Target, an AsnC family transcriptional regulator from Rhodobacterales (possibly a single domain of it): MRCVFVNIRCKPGTSYKVAEDIALREFHSELYSTSGPFDLLLKLYISDKDDVGKFINENLLQIPNIERTETTLTFKAF

Starting binder, a nanobody of 121 residues: QVQLVETGGGSVQAGDSLTLSCAASERLSSFRILGWYRQVPGKEREPVAALAVISERTNYADSVEGRFTISRDNAKNTMYLRMSSLKPEDTAVYYCAAMRFIDGGGREYYWGQGTQVTVSS

A model of the two together, with the target as the first chain:
């Protein structure tokens, strides 16, 4: 399993709907609202056998009201 | 203390319909996801149906899509699972669930005690 962080920018006023729709799909471990250029920070684990880009496109980018995302891969947990 | 109580389980024949009810001790609008899960003895509990409270979007397991419908009545603080065209493989203990987001980024789930559904061929 690889730990991945995704910053999510939502259409104004829609972050609760987006958070709800992410939770509906049951693929993440933690989700936060954040300040700055993004509205949500998503922590998830992806199987080492799966394509990260394909996973994000199929599960996250299909959710209404997401304008853009930035994904950070991780290498080592301390 | 959040309490969820399932009713409506029972024994039916294949092809029959059955509606499960789940009464909540709090307003349904205090949750973000409402859902139904099921468990066959010796196997893991699996998701069946879910409803997002604000967006009103739904998600169903492939095995029940087109046959089962999740719904709610906010005035009664009750969610439902309408099951039609029941099959023997739908035999399980059914649990209602509700979810809130919590500080710290996680999710808190509340569970009912379960109701048995048995479908005979």

Residues are numbered sequentially along each chain, not by an antibody scheme. The site on the target combines a helical face (Y16, K17, A19, E20, D21, A23 and L24), the loop residue E26 and a strand running from S29 to Y32. The nanobody meets the helix with CDR1, CDR2 and F101 of CDR3, reaches E26 with framework residue Y37, and hydrogen-bonds to the strand through the CDR3 backbone.

All structures and binding outcomes here are predictions, with no measurements behind them. Each step mutates the parent, meaning the best nanobody so far, and is compared with it.

## Step 1: R57W+F101Q

In the binder's CDR2, R57 forms a salt bridge with target D21 and lies against P64. In CDR3, F101 rests on target A19 and A23. The double mutant scores far below the parent, and no reliable binding pose emerges. Glutamine may be a poor cover for two alanines, or tryptophan too bulky beside D21; the effects cannot be separated.

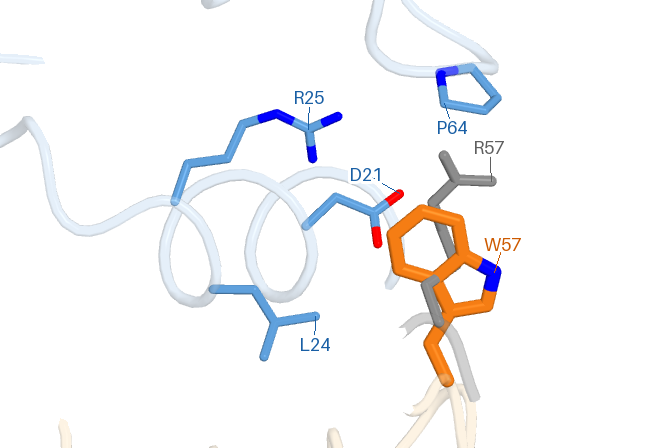
R57W beside target D21, L24, R25 and P64, with the old side chain in gray, the new one in orange and target residues in blue. These views use one predicted model apiece and draw its polar contacts as dashes; the text counts only contacts that most of the models share.

## Step 2: A52G+V53I+R57S

All three mutations fall in CDR2, where A52 packs against target E20 and L24, the V53 backbone hydrogen-bonds to E20, and R57 pairs with D21. This variant scores level with the parent, which is kept. G52 only grazes the helix, I53 retains the backbone bond, S57 hydrogen-bonds to D21, and the binder's S55 adds a bond to E20. Lost packing and new bonds may cancel.

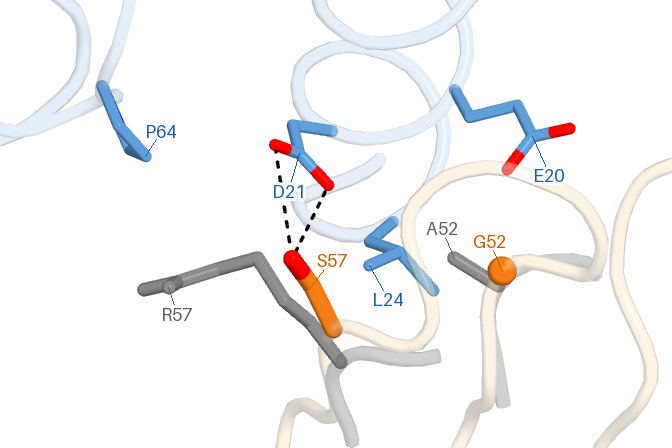
R57S and A52G near target E20, D21, L24 and P64.

## Step 3: R57S

Here the only residue replaced is the arginine that contacts target D21 and P64. The mutant is predicted to bind more tightly and becomes the parent. Serine trades the salt bridge for a hydrogen bond to D21, perhaps satisfying the carboxylate without having to immobilize a long, flexible chain. By comparison, A52G+V53I appears to have offset this benefit in step 2.

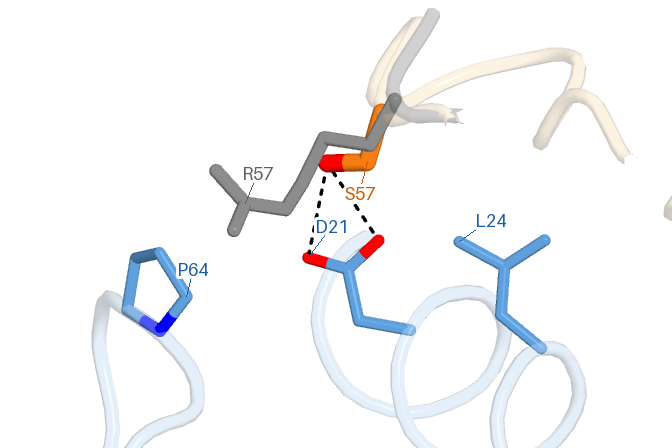
R57S with target D21, L24 and P64.

## Step 4: I54L+T58L

In CDR2, I54 lies against target Y16, K17 and E20 and bonds to E20 through its backbone, while T58 only brushes L24. The pair scores above the parent and is carried forward.

L54 keeps the backbone bond and packs mainly on E20, and L58 remains peripheral. Elsewhere, the binder's R32 gains a salt bridge to E20, and its N59 a hydrogen bond to the backbone of target L24. The loops may be settling better on the helix, though neither leucine can be credited alone.

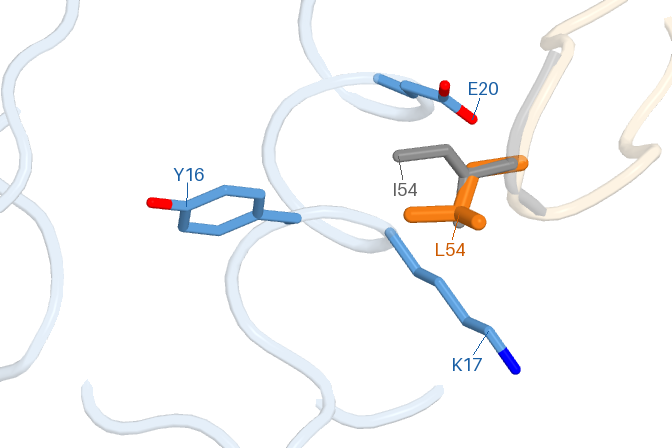
I54L next to target Y16, K17 and E20.

## Step 5: S55M+G104M+G105D

S55 in CDR2 touches target K17 and hydrogen-bonds to both E20 and D21. In CDR3, the backbones of G104 and G105 bond to target Y32 and L31, respectively. Predicted binding is far weaker, and the model cannot place the nanobody with confidence. Larger side chains may disturb the helix contact, the strand contact or both.

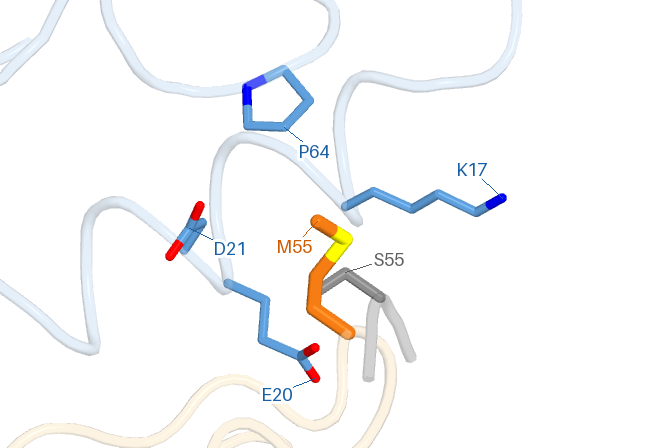
S55M among target K17, E20, D21 and P64.

## Step 6: S55E

This mutation puts glutamate in place of the serine that bonds to target E20 and D21. It scores far below the parent and yields no dependable pose. Glutamate probably brings both excess length and a repulsive charge to a spot between two acids, where a small hydroxyl group fits well.

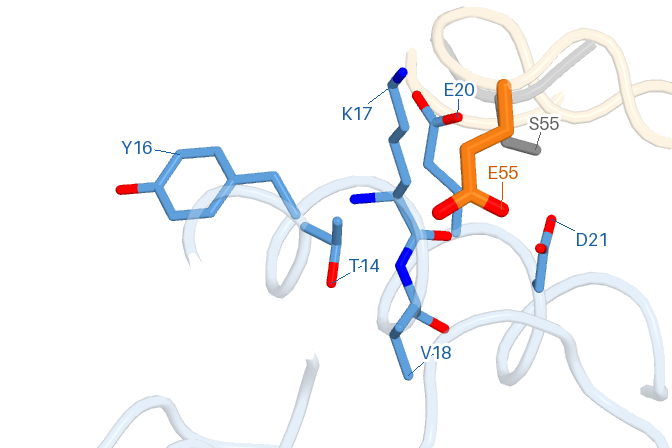
S55E laid onto the parent's pose, near target K17, E20 and D21.

## Step 7: G104S

The binder's G104 contributes a backbone hydrogen bond to target Y32. With serine here, predicted binding is essentially unchanged, so the parent stays. The bond survives, suggesting that a small side chain is tolerated but adds little.

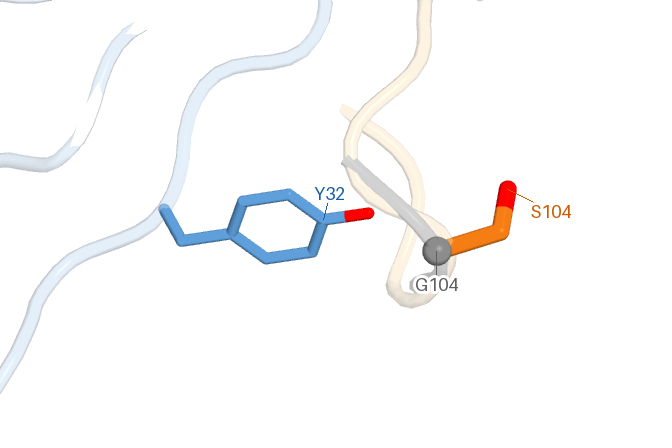
G104S beside target Y32.

## Step 8: A52R

The methyl group of the binder's A52 sits against target E20 and L24. The arginine variant is predicted to bind far more weakly, with no convincing pose. Although the nearby acids might seem to invite a positive charge, there is probably too little room for so long a side chain.

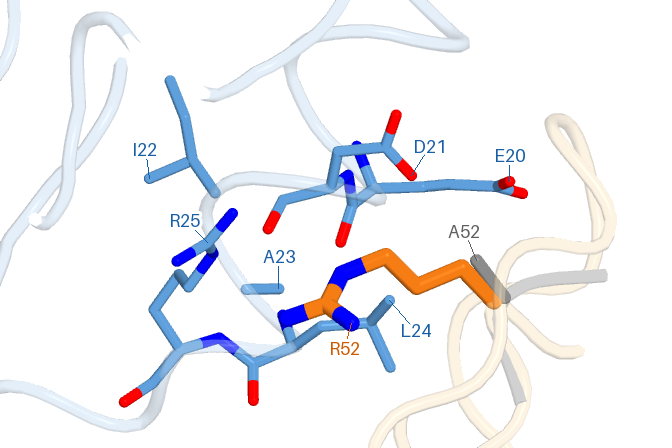
A52R superimposed on the parent's pose, facing target E20, D21, A23 and L24.

## Step 9: I33L+S57K

I33 in CDR1 covers target A23 and L24, and S57 hydrogen-bonds to D21. Together these mutations score far below the parent.

L33 keeps the same packing partners, while K57 lies against D21 and P64 without the hydrogen bond. The binder also loses its R32 salt bridge to E20 and its Y37 contacts with E26. A long residue at 57 may again be less suitable than serine, but the altered shape at 33 could also shift the interface.

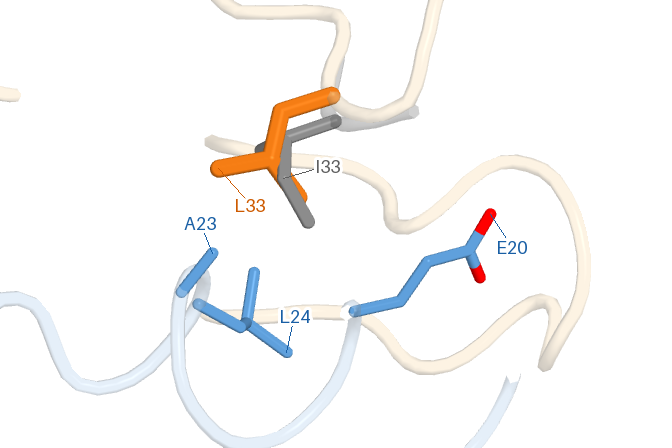
I33L against target E20, A23 and L24.

## Step 10: A52L

Leucine now replaces the alanine that packs on target E20 and L24. Predicted binding weakens, though less than with arginine. L52 reaches D21 as well, and the binder's S55 gains a bond to E20 but loses the one to D21. The R32 salt bridge to target E20 and the packing of Y37 on target E26 also disappear. The extra bulk seems to displace its neighbors, so touching more of the target does not pay.

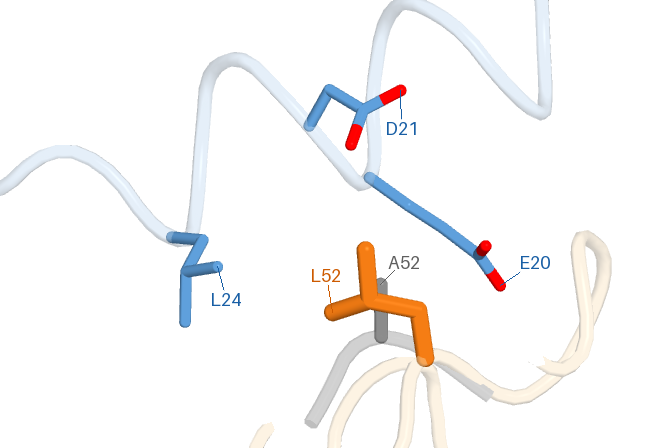
A52L with target E20, D21 and L24.

## Step 11: N59Q+D103E

N59 in CDR2 rests on target L24 and hydrogen-bonds to its backbone, whereas D103 in CDR3 has no lasting target contact. The variant scores about the same as the parent and is not adopted. Q59 merely skims L24 and R25, and E103 stays free. The N59 hydrogen bond therefore looks dispensable.

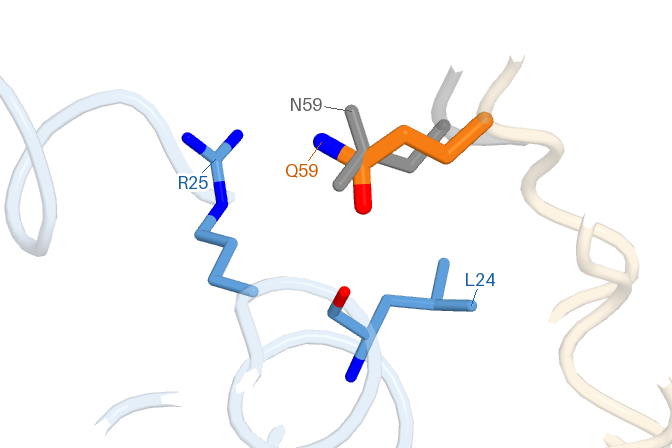
N59Q near target L24 and R25.

## Step 12: R32K+A52W+L58I

The binder's R32 forms a salt bridge with target E20, A52 packs on E20 and L24, and L58 is only marginally in contact with L24. The combination falls far below the parent in score, and its pose is uncertain. Tryptophan is the likeliest cause, since smaller enlargements at 52 already weaken predicted binding, but the other mutations may contribute.

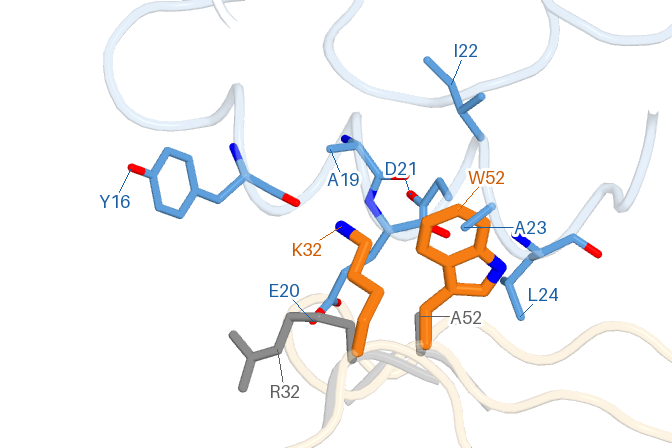
A52W and R32K laid onto the parent's pose, around target Y16, E20, D21, A23 and L24.

## Step 13: A50G+S55Q+G104L

In the binder, A50 lightly touches target L24, S55 bonds to E20 and D21, and the G104 backbone bonds to Y32. This variant is predicted to bind far more weakly and cannot be docked reliably. Glutamine is uncharged, so length alone could be a problem at 55, although leucine at 104 or glycine at 50 might equally be responsible.

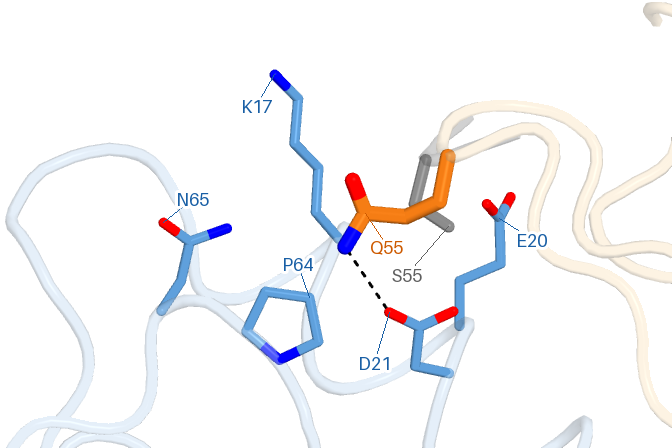
S55Q near target K17, E20, D21, P64 and N65.

## Step 14: F101Y+G105K

In CDR3, F101 covers target A19 and A23, and G105 makes a backbone-to-backbone hydrogen bond with L31. The score drops far below the parent's. Y101 hardly reaches the alanines, K105 has no stable contact, and the neighboring G104 loses its bond to target Y32. CDR3 appears to loosen, perhaps because the added hydroxyl suits the nonpolar patch poorly or because the loop needs glycine's flexibility.

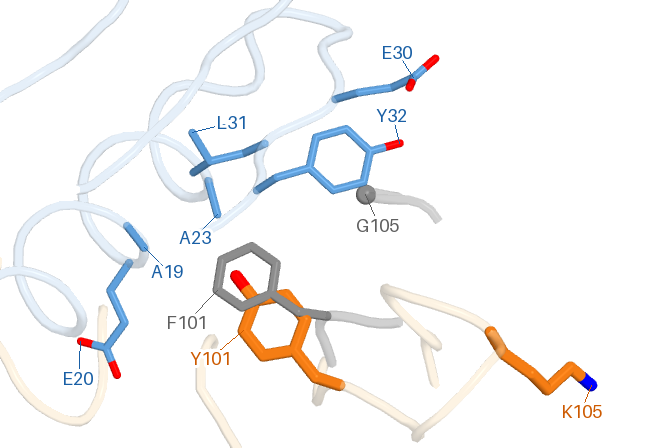
F101Y and G105K alongside target A19, A23, L31 and Y32.

## Step 15: L54F+L58F

The binder's L54 packs on target E20 and bonds to it through the backbone, while L58 sits at the fringe of L24. The variant with two phenylalanines scores below the parent. Both preserve the earlier contacts, but the binder's N59 loses its bond to L24. That bond looked dispensable in step 11, so the contacts leave this result largely unexplained.

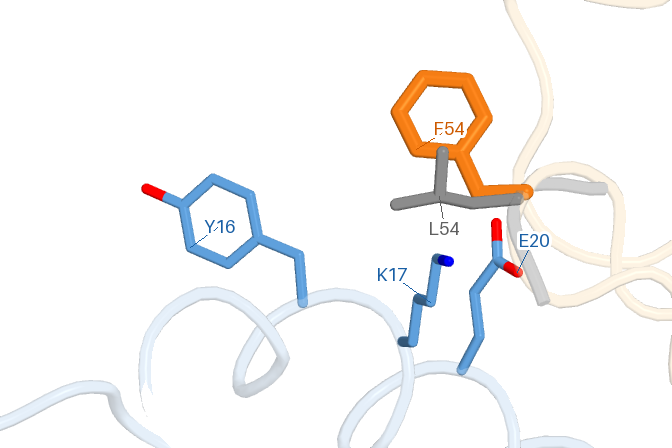
L54F beside target Y16, K17 and E20.

## Step 16: R32P+I33P

In CDR1, R32 supplies the salt bridge to target E20, and I33 lies on A23 and L24. Binding is predicted to be far weaker. P33 still meets both partners, but P32 scarcely contacts E20, and the binder's F101 slips off target A19. Besides removing the charge pair, consecutive prolines probably constrain the loop unfavorably.

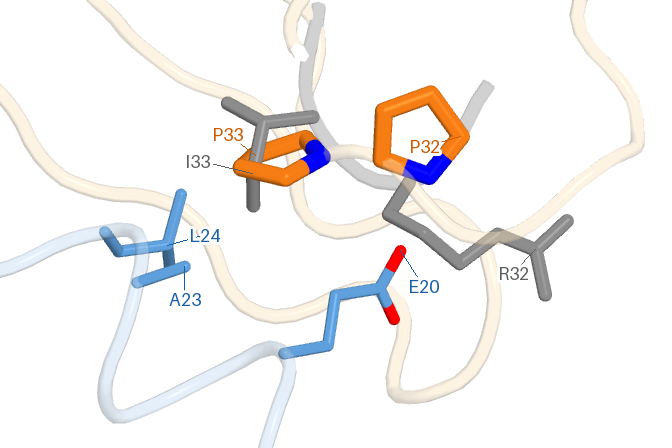
I33P and R32P facing target E20, A23 and L24.

## Step 17: V53Y+D103E+E108K

V53 in CDR2 bonds to target E20 through its backbone, and neither D103 nor E108 in CDR3 holds a steady contact. The triple mutant scores above the parent and replaces it.

Y53 keeps the backbone bond, E103 and K108 remain unengaged, and the binder's F101 now also packs on target L31. The effect may be indirect, through loop shape or a charge better suited to an acidic site, and no single mutation can be credited.

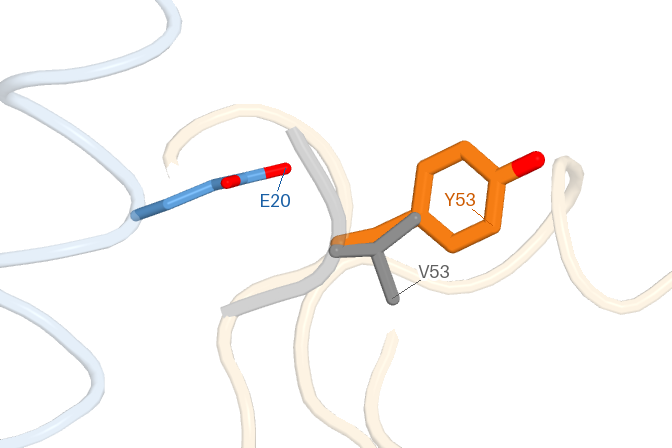
V53Y with target E20.

## The resulting nanobody

The best design carries V53Y+I54L+R57S+T58L+D103E+E108K. It is predicted to bind far more tightly than the starting nanobody, with moderate confidence in the modelled interface.

Its sequence is: QVQLVETGGGSVQAGDSLTLSCAASERLSSFRILGWYRQVPGKEREPVAALAYLSESLNYADSVEGRFTISRDNAKNTMYLRMSSLKPEDTAVYYCAAMRFIEGGGRKYYWGQGTQVTVSS

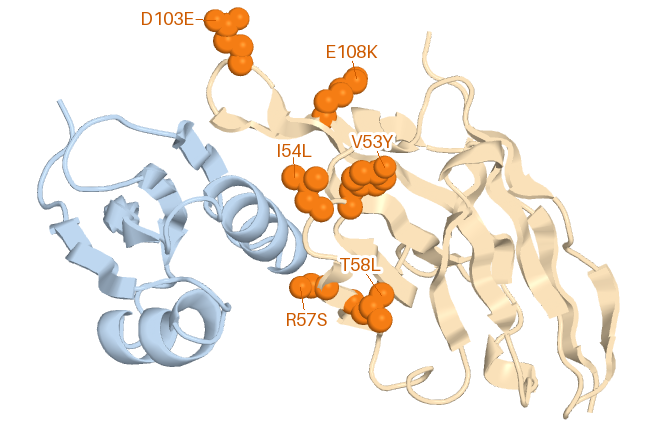
The whole final complex, with the target in pale blue, the binder in pale orange and the side chains that differ from the start as orange spheres.

## What this target asks of a binder

The predictions favor a binder organized around target E20 and D21. E20 takes a salt bridge from the binder's R32 and backbone hydrogen bonds from positions 53 to 55, while D21 is well served by serines at 55 and 57. Position 52 does best as alanine. The preferred design has leucines at 54 and 58 and tyrosine at 53, although these were only tested in combinations.

The nonpolar patch of target A19, A23 and L24 is matched by the binder's I33 and F101, with F101 extending to L31. The binder's Y37 bonds to target E26, and the backbones of G104 and G105 hold the strand, with serine tolerated at 104.

The clearest things to avoid are bulk at 52 and glutamate at 55. Evidence from combined mutations also argues against other long side chains at 55, large ones at 57, 104 and 105, polar replacements for F101, phenylalanines at 54 and 58, and prolines at 32 and 33.